# Editing a minibinder against a PadR-like regulator

Our target was a PadR-like family transcriptional regulator from Actinomycetes.

Target sequence: MTGPLLDVLEVLLEHAGGREKPYGWVIMKAVGRSGPTVYGVLDRLEEWGWVTGTWEELSEDEGRPRRRCYEVTPTGRVRAEALLMQRNRPARGFTLFRSPVSDGAR

Starting binder sequence: QPKTALARYADARGLTSEEFVELAEKKGIAALAEEFDDPDDAEDFKEEASEFVGFMRIIQKRIAKDPVVKEFFKKHKGEPFSAQHKATMAFFFQ

This is the structural model for those sequences.
Amino acid sequence: MTGPLLDVLEVLLEHAGGREKPYGWVIMKAVGRSGPTVYGVLDRLEEWGWVTGTWEELSEDEGRPRRRCYEVTPTGRVRAEALLMQRNRPARGFTLFRSPVSDGAR
Amino acid sequence: QPKTALARYADARGLTSEEFVELAEKKGIAALAEEFDDPDDAEDFKEEASEFVGFMRIIQKRIAKDPVVKEFFKKHKGEPFSAQHKATMAFFFQ
Repeated sequence: MTGPLLDVLEVLLEHAGGREKPYGWVIMKAVGRSGPTVYGVLDRLEEWGWVTGTWEELSEDEGRPRRRCYEVTPTGRVRAEALLMQRNRPARGFTLFRSPVSDGAR
Repeated sequence: QPKTALARYADARGLTSEEFVELAEKKGIAALAEEFDDPDDAEDFKEEASEFVGFMRIIQKRIAKDPVVKEFFKKHKGEPFSAQHKATMAFFFQ
């Protein structure tokens, strides 16, 4: 597990309770690493099933590229929280929980 | 807006995005950067080229499995490098 992977997971978990799913640019700004690094991590997390991405719906009047919005899956949340705790990066405000399933993914 | 060092390099040589990536992979970005007289331009080029090649690799993986990605980049096929570079950055910086 690499620093960029952990940084992306932290950002996604911070957004997990929010109304809007973050898209790639929001995630890149929050992580502060190169675009290809962040997008490569997002692709890997989708491949693992920890994250899902969905394309936004655009009206015909919008000329900009469609945004891919990302969200942590239920499995991904459990695995990511456990991994971050293992690496001394626990979610802020919660240090009491340990999940017995946290060691299964990587 | 002034062109980036990367765009100046590729446009001056009439390279498409695919041709630039092939050249960079064949010769190495550092070797291409030596063609610049100004060391600040050479450093800018190295950073810009590394980022662009990285994005092109992501596009390559995604095109095979995602029709949204395939359709977007199909629209830009055949355009000059500076237009293709701009489209790539707009796609990923969103």

Every structure and every change in binding here was computed, not measured.

## Around the target's Trp55 and Asp43

The first edit was Asp66 to Tyr, in a loop of the binder. The aspartate lay against the target's Trp55, hydrogen-bonded to it, and formed a salt bridge with the target's Arg68. The predicted result was a large loss of binding relative to the baseline, our best design so far, which at this point was the starting sequence. The variant could not be placed on the target with confidence. Tyrosine removed the negative charge, and its ring was probably too bulky for the space.

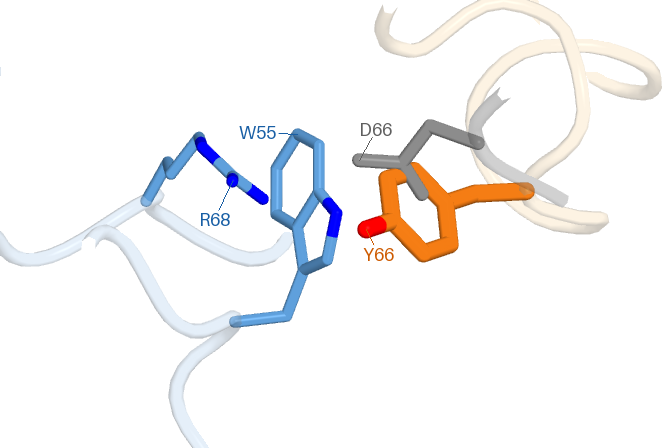
Binder Asp66 to Tyr beside target Trp55 and Arg68, with the old side chain in gray, the new one in orange and target residues in blue. Throughout, dashed lines are the polar contacts of just the one model drawn; the text goes by what most predictions agree on, which may be fewer bonds.

Next came Arg62 to Lys, on the binder's fourth helix, where the arginine made a salt bridge with the target's Asp43 and a hydrogen bond to its Tyr70. This variant was expected to bind far more weakly than the baseline. No reliable complex emerged, even though the positive charge remained. Lysine's shorter side chain and single amino group may have been unable to serve both partners as arginine's broad guanidinium group did.

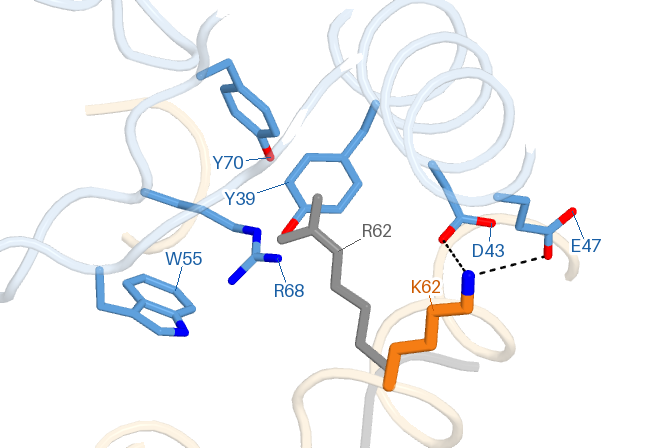
Binder Arg62 to Lys, with target residues including Asp43, Glu47 and Tyr70.

## Along the target helix from Gly35 to Asp43

Earlier in the same binder helix, Glu51 rested against the target's Pro36. With Glu51 to Leu, the design likely ranked far below the baseline in predicted binding. Its position on the target became uncertain. A hydrophobic side chain can pair well with proline, so the original contact alone did not explain the loss.

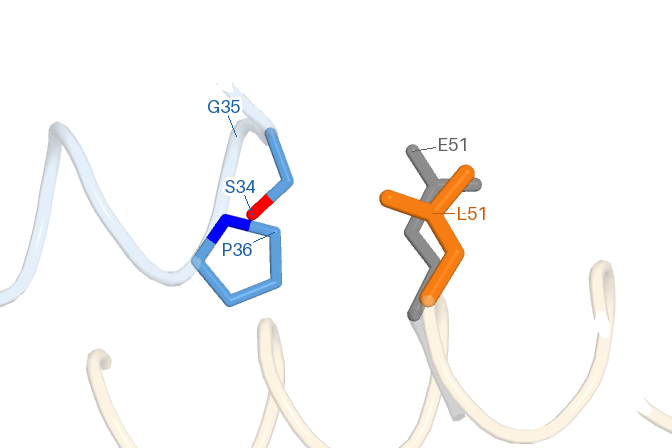
Binder Glu51 to Leu, superimposed on the earlier design's pose, near target Ser34, Gly35 and Pro36.

Glu51 to Ile put a differently branched side chain in place of that same contact with the target's Pro36. In terms of modelled binding, this was a long step backward from the baseline. Again there was no trustworthy arrangement to inspect. Taken together, the two variants suggested that the glutamate's charge or polarity mattered, perhaps because this position was partly exposed to water.

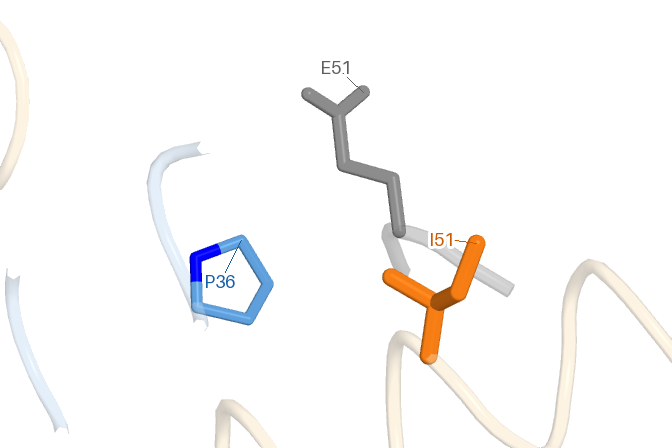
Binder Glu51 to Ile next to target Pro36.

Two turns along the helix, the binder's Ile58 nestled against the target's Pro36 and Tyr39. Introducing Ile58 to Phe was predicted to lower binding sharply. The variant had no well-defined place on the target, possibly because the larger, rigid ring did not fit between the two helices.

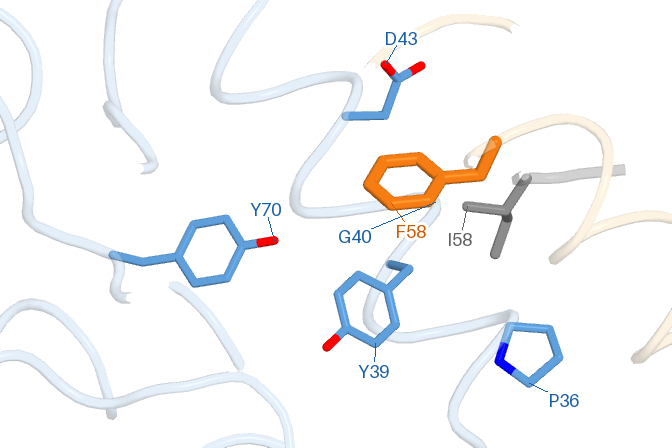
Binder Ile58 to Phe among target Pro36, Tyr39, Gly40, Asp43 and Tyr70.

Phe55 to Tyr added a hydroxyl to a ring on the binder's fourth helix that covered the target's Gly35, Pro36 and Tyr39. When binding was computed, the result was a loss relative to the baseline. The tyrosine still touched all of those residues, so the contacts offered no clear cause. One possibility was that the hydroxyl gave up some contact with water without finding a hydrogen-bond partner in return.

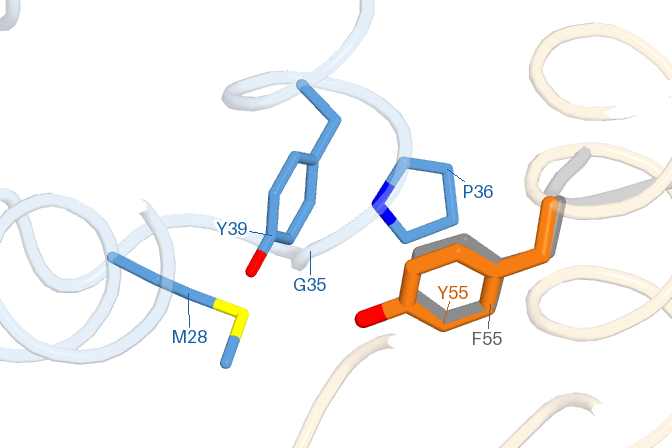
Binder Phe55 to Tyr with target Met28, Gly35, Pro36 and Tyr39.

Arg62 to Tyr brought us back to the binder arginine that linked the target's Asp43 and Tyr70. The expectation for this variant was much weaker binding than the baseline, and it yielded no convincing bound structure. Tyrosine could in principle donate a hydrogen bond, but it had no positive charge to offer the aspartate, and it presumably lacked the right geometry as well.

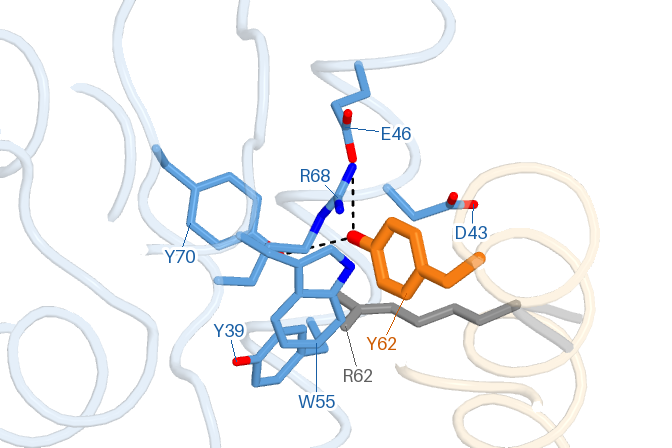
Binder Arg62 to Tyr, with target residues including Asp43, Glu46 and Tyr70.

Ile58 to Leu kept the size of the binder side chain that met the target's Pro36 and Tyr39, and moved its branch point. With this edit, the design was predicted to rank far below the baseline as a binder. How it sat on the target was left unresolved. Since both leucine and phenylalanine were hydrophobic, the position seemed to depend on isoleucine's particular shape.

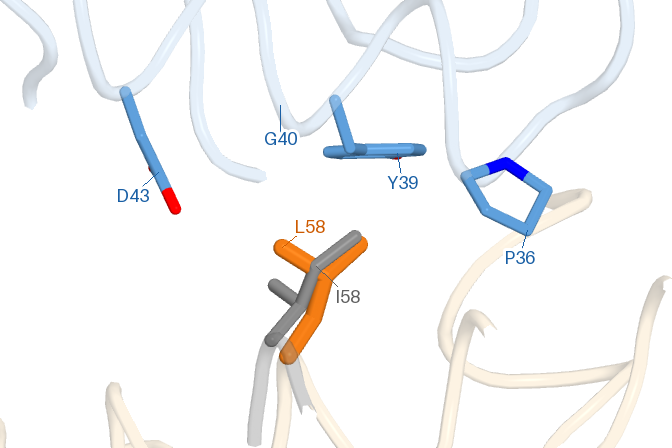
Binder Ile58 to Leu beside target Pro36, Tyr39, Gly40 and Asp43.

Arg62 to Leu placed a nonpolar side chain where the binder had its salt bridge to the target's Asp43 and its hydrogen bond to the target's Tyr70. For predicted binding, this was a major setback from the baseline. The complex could not be modelled with confidence, and leucine had no means of making either interaction. All three replacements pointed toward a need for arginine's combination of charge, reach and hydrogen bonding.

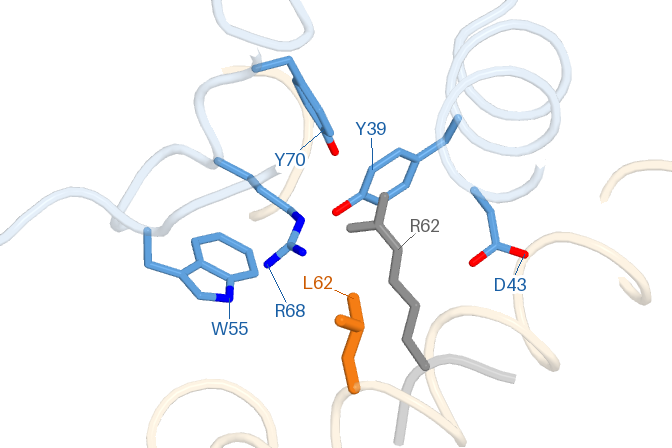
Binder Arg62 to Leu, with target residues including Tyr39, Asp43 and Tyr70.

## Where the binder's C-terminus met the target

On the binder's sixth helix, Phe91 leaned against the target's Trp55. Introducing Phe91 to Asn reduced computed binding severely, and no dependable placement was found. A small polar amide was probably a poor substitute for an aromatic ring beside the broad surface of a tryptophan.

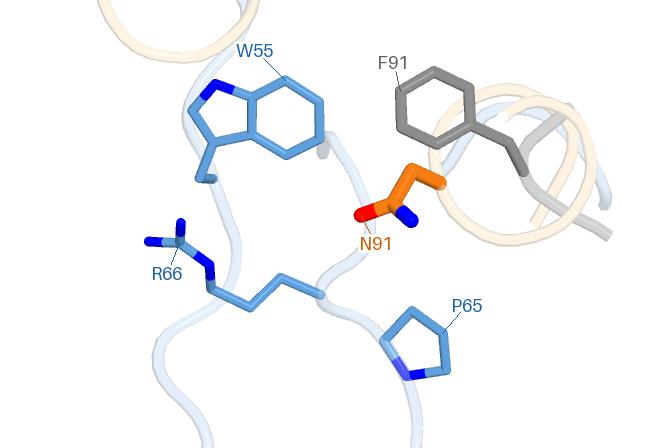
Binder Phe91 to Asn near target Trp55, Pro65 and Arg66.

Gln94 to Trp changed the very tip of the binder. The glutamine touched Pro65 and Arg67 in a target loop and hydrogen-bonded to the backbone of Arg66 between them. Here the predicted result was a loss of binding against the baseline. The tryptophan kept the contacts with the target's Pro65 and Arg67 and reached its Arg64, and a backbone hydrogen bond to Arg67 appeared. The bond to Arg66 was gone, however, and the wider contact may not have made up for it.

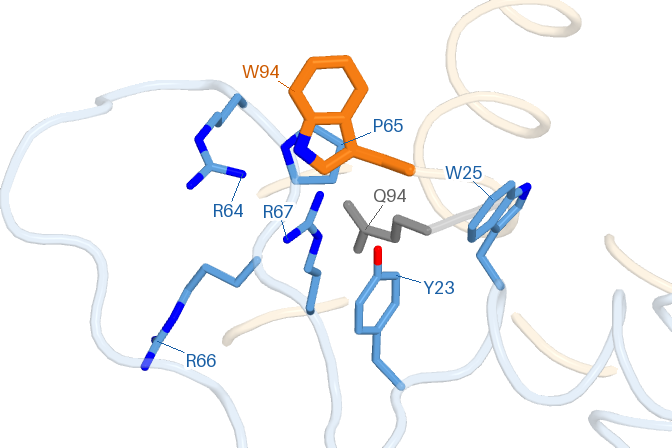
Binder Gln94 to Trp with target Tyr23, Trp25 and the stretch from Arg64 to Arg67.

One residue back in the binder's tail, the edit was Phe93 to Ile. The phenylalanine sat against the target's Trp25 and Met28. This variant was expected to bind more strongly than the baseline, so it became the new baseline and Ile93 was carried forward. Isoleucine touched the same target residues. Its more compact side chain may have fitted that hydrophobic patch more comfortably, although the contacts alone did not reveal why.

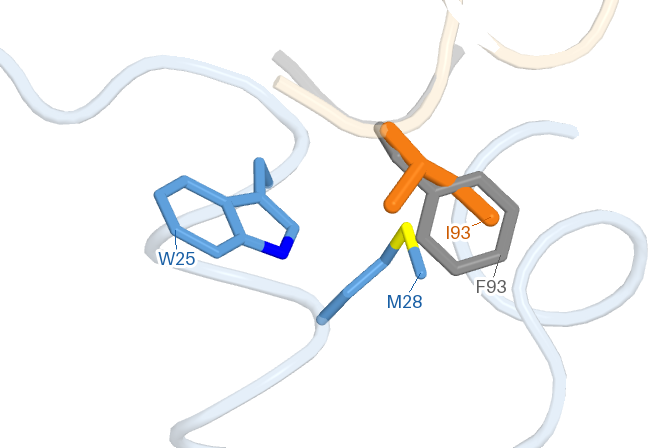
Binder Phe93 to Ile against target Trp25 and Met28.

## The patches at the target's Pro36 and Trp25

Phe55 to Val shrank the binder side chain that spanned the target's Gly35, Pro36 and Tyr39. With this edit, the design fell far below the new baseline in predicted binding, and its docking became uncertain. Valine was probably too short to cover that surface, and it is also less favorable in a helix. Tyrosine's milder loss, on the earlier baseline, was consistent with a ring being useful here.

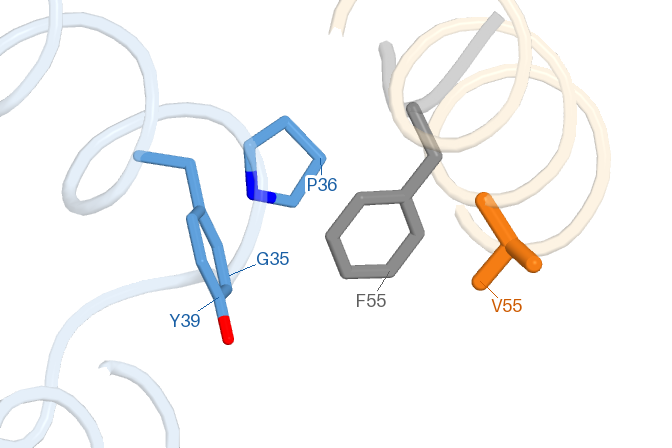
Binder Phe55 to Val, overlaid on the earlier design's pose, with target Gly35, Pro36 and Tyr39.

Ile93 to Glu then replaced the binder's newly acquired isoleucine, which lay against the target's Trp25 and Met28. In terms of computed binding, this was a large step backward from the baseline. No credible bound arrangement remained. Pressing a carboxylate against those largely nonpolar side chains would likely have carried a desolvation cost that neither phenylalanine nor isoleucine had to pay.

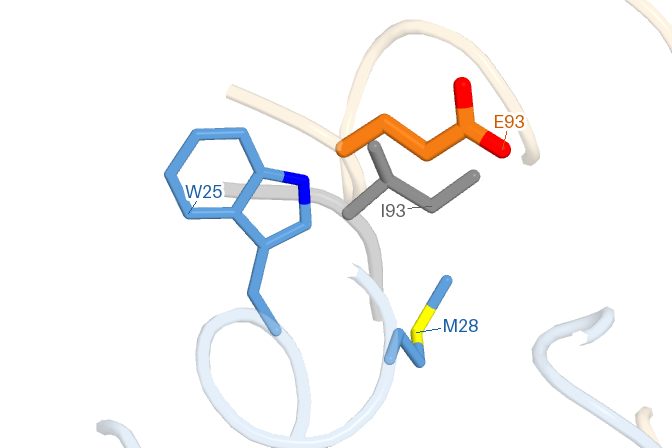
Binder Ile93 to Glu beside target Trp25 and Met28.

## The binder's fifth helix and the target's Trp55

On the binder's fifth helix, Val68 made contact with the target's Trp55 and Arg66. Introducing Val68 to Gln was predicted to lower binding greatly. Yet the glutamine still touched Trp55, and it even formed a hydrogen bond to Arg66. That bond, which had to compete with water, may have been worth less than valine's compact nonpolar packing.

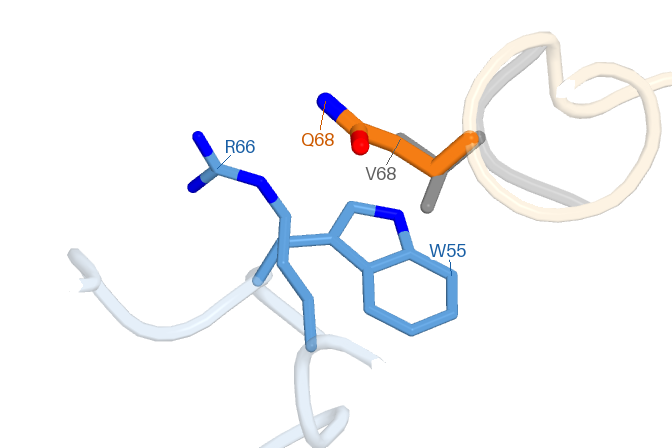
Binder Val68 to Gln with target Trp55 and Arg66.

Next door, Val69 to Thr exchanged a methyl group for a hydroxyl on a binder residue that also rested on the target's Trp55. This variant was expected to show stronger binding than the baseline, and the edit was kept. The threonine only grazed Trp55, and the salt bridge between the binder's Asp66 and the target's Arg68 disappeared, so the contacts did not account for the gain. A polar group of similar shape may simply have suited the local surroundings better.

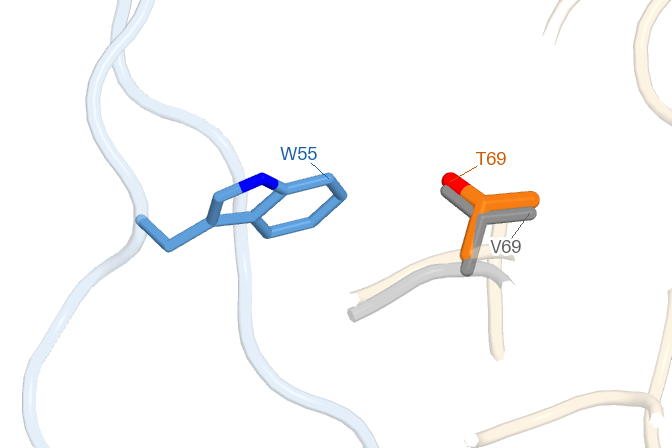
Binder Val69 to Thr next to target Trp55.

## The interface as a whole

The best design overall carried Phe93 to Ile and Val69 to Thr. It was predicted to bind far better than the starting design, and its interface was modelled with confidence.

Final binder sequence: QPKTALARYADARGLTSEEFVELAEKKGIAALAEEFDDPDDAEDFKEEASEFVGFMRIIQKRIAKDPVTKEFFKKHKGEPFSAQHKATMAFFIQ

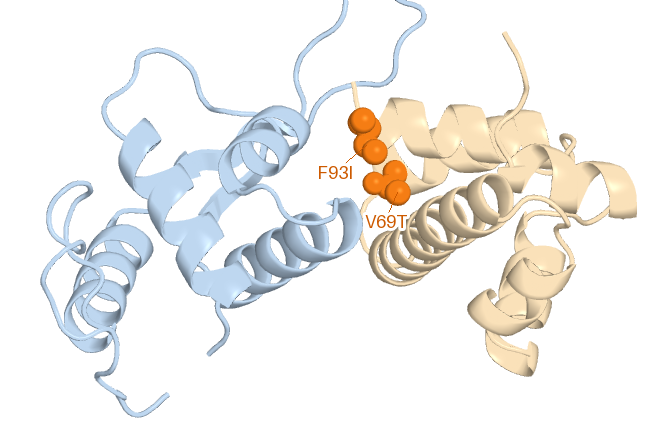
The final complex, with the target in pale blue, the binder in pale orange, and the side chains from Phe93 to Ile and Val69 to Thr as orange spheres.

So what did this target want from a binder? Along the target helix bearing Pro36 and Tyr39, the predictions favored closely fitted hydrophobic side chains: a plain aromatic ring at binder position 55 and isoleucine at 58. They favored arginine at 62, linking the target's Asp43 and Tyr70. Glutamate was preferred over leucine or isoleucine at 51, although it was not among the final contacts.

Around the target's Trp55, the predictions favored aspartate at binder position 66, compact nonpolar valine at 68, threonine at 69 and phenylalanine at 91. Asp66 kept its hydrogen bond to that tryptophan, while its salt bridge appeared dispensable. In the binder's tail, they favored a compact hydrophobic residue at 93 for the target's Trp25 and Met28, and glutamine at 94, which in the final model hydrogen-bonded to the backbone of the target's Pro65.

Other final contacts were never tested by an edit. The binder's Lys65 formed a salt bridge with the target's Glu47, its Phe72 and Ala90 met the target's Pro65, and its Phe92 engaged the target's Tyr39 through packing and a backbone hydrogen bond.

The predictions argued against putting charge or polar amides at the hydrophobic contacts made by binder positions 68, 91 and 93, and against extra bulk at 58, 66 and 94. They also disfavored shrinking Phe55, and even seemingly conservative replacements for Ile58 and Arg62. What they favored was keeping those central contacts intact while making modest changes of shape or polarity around them.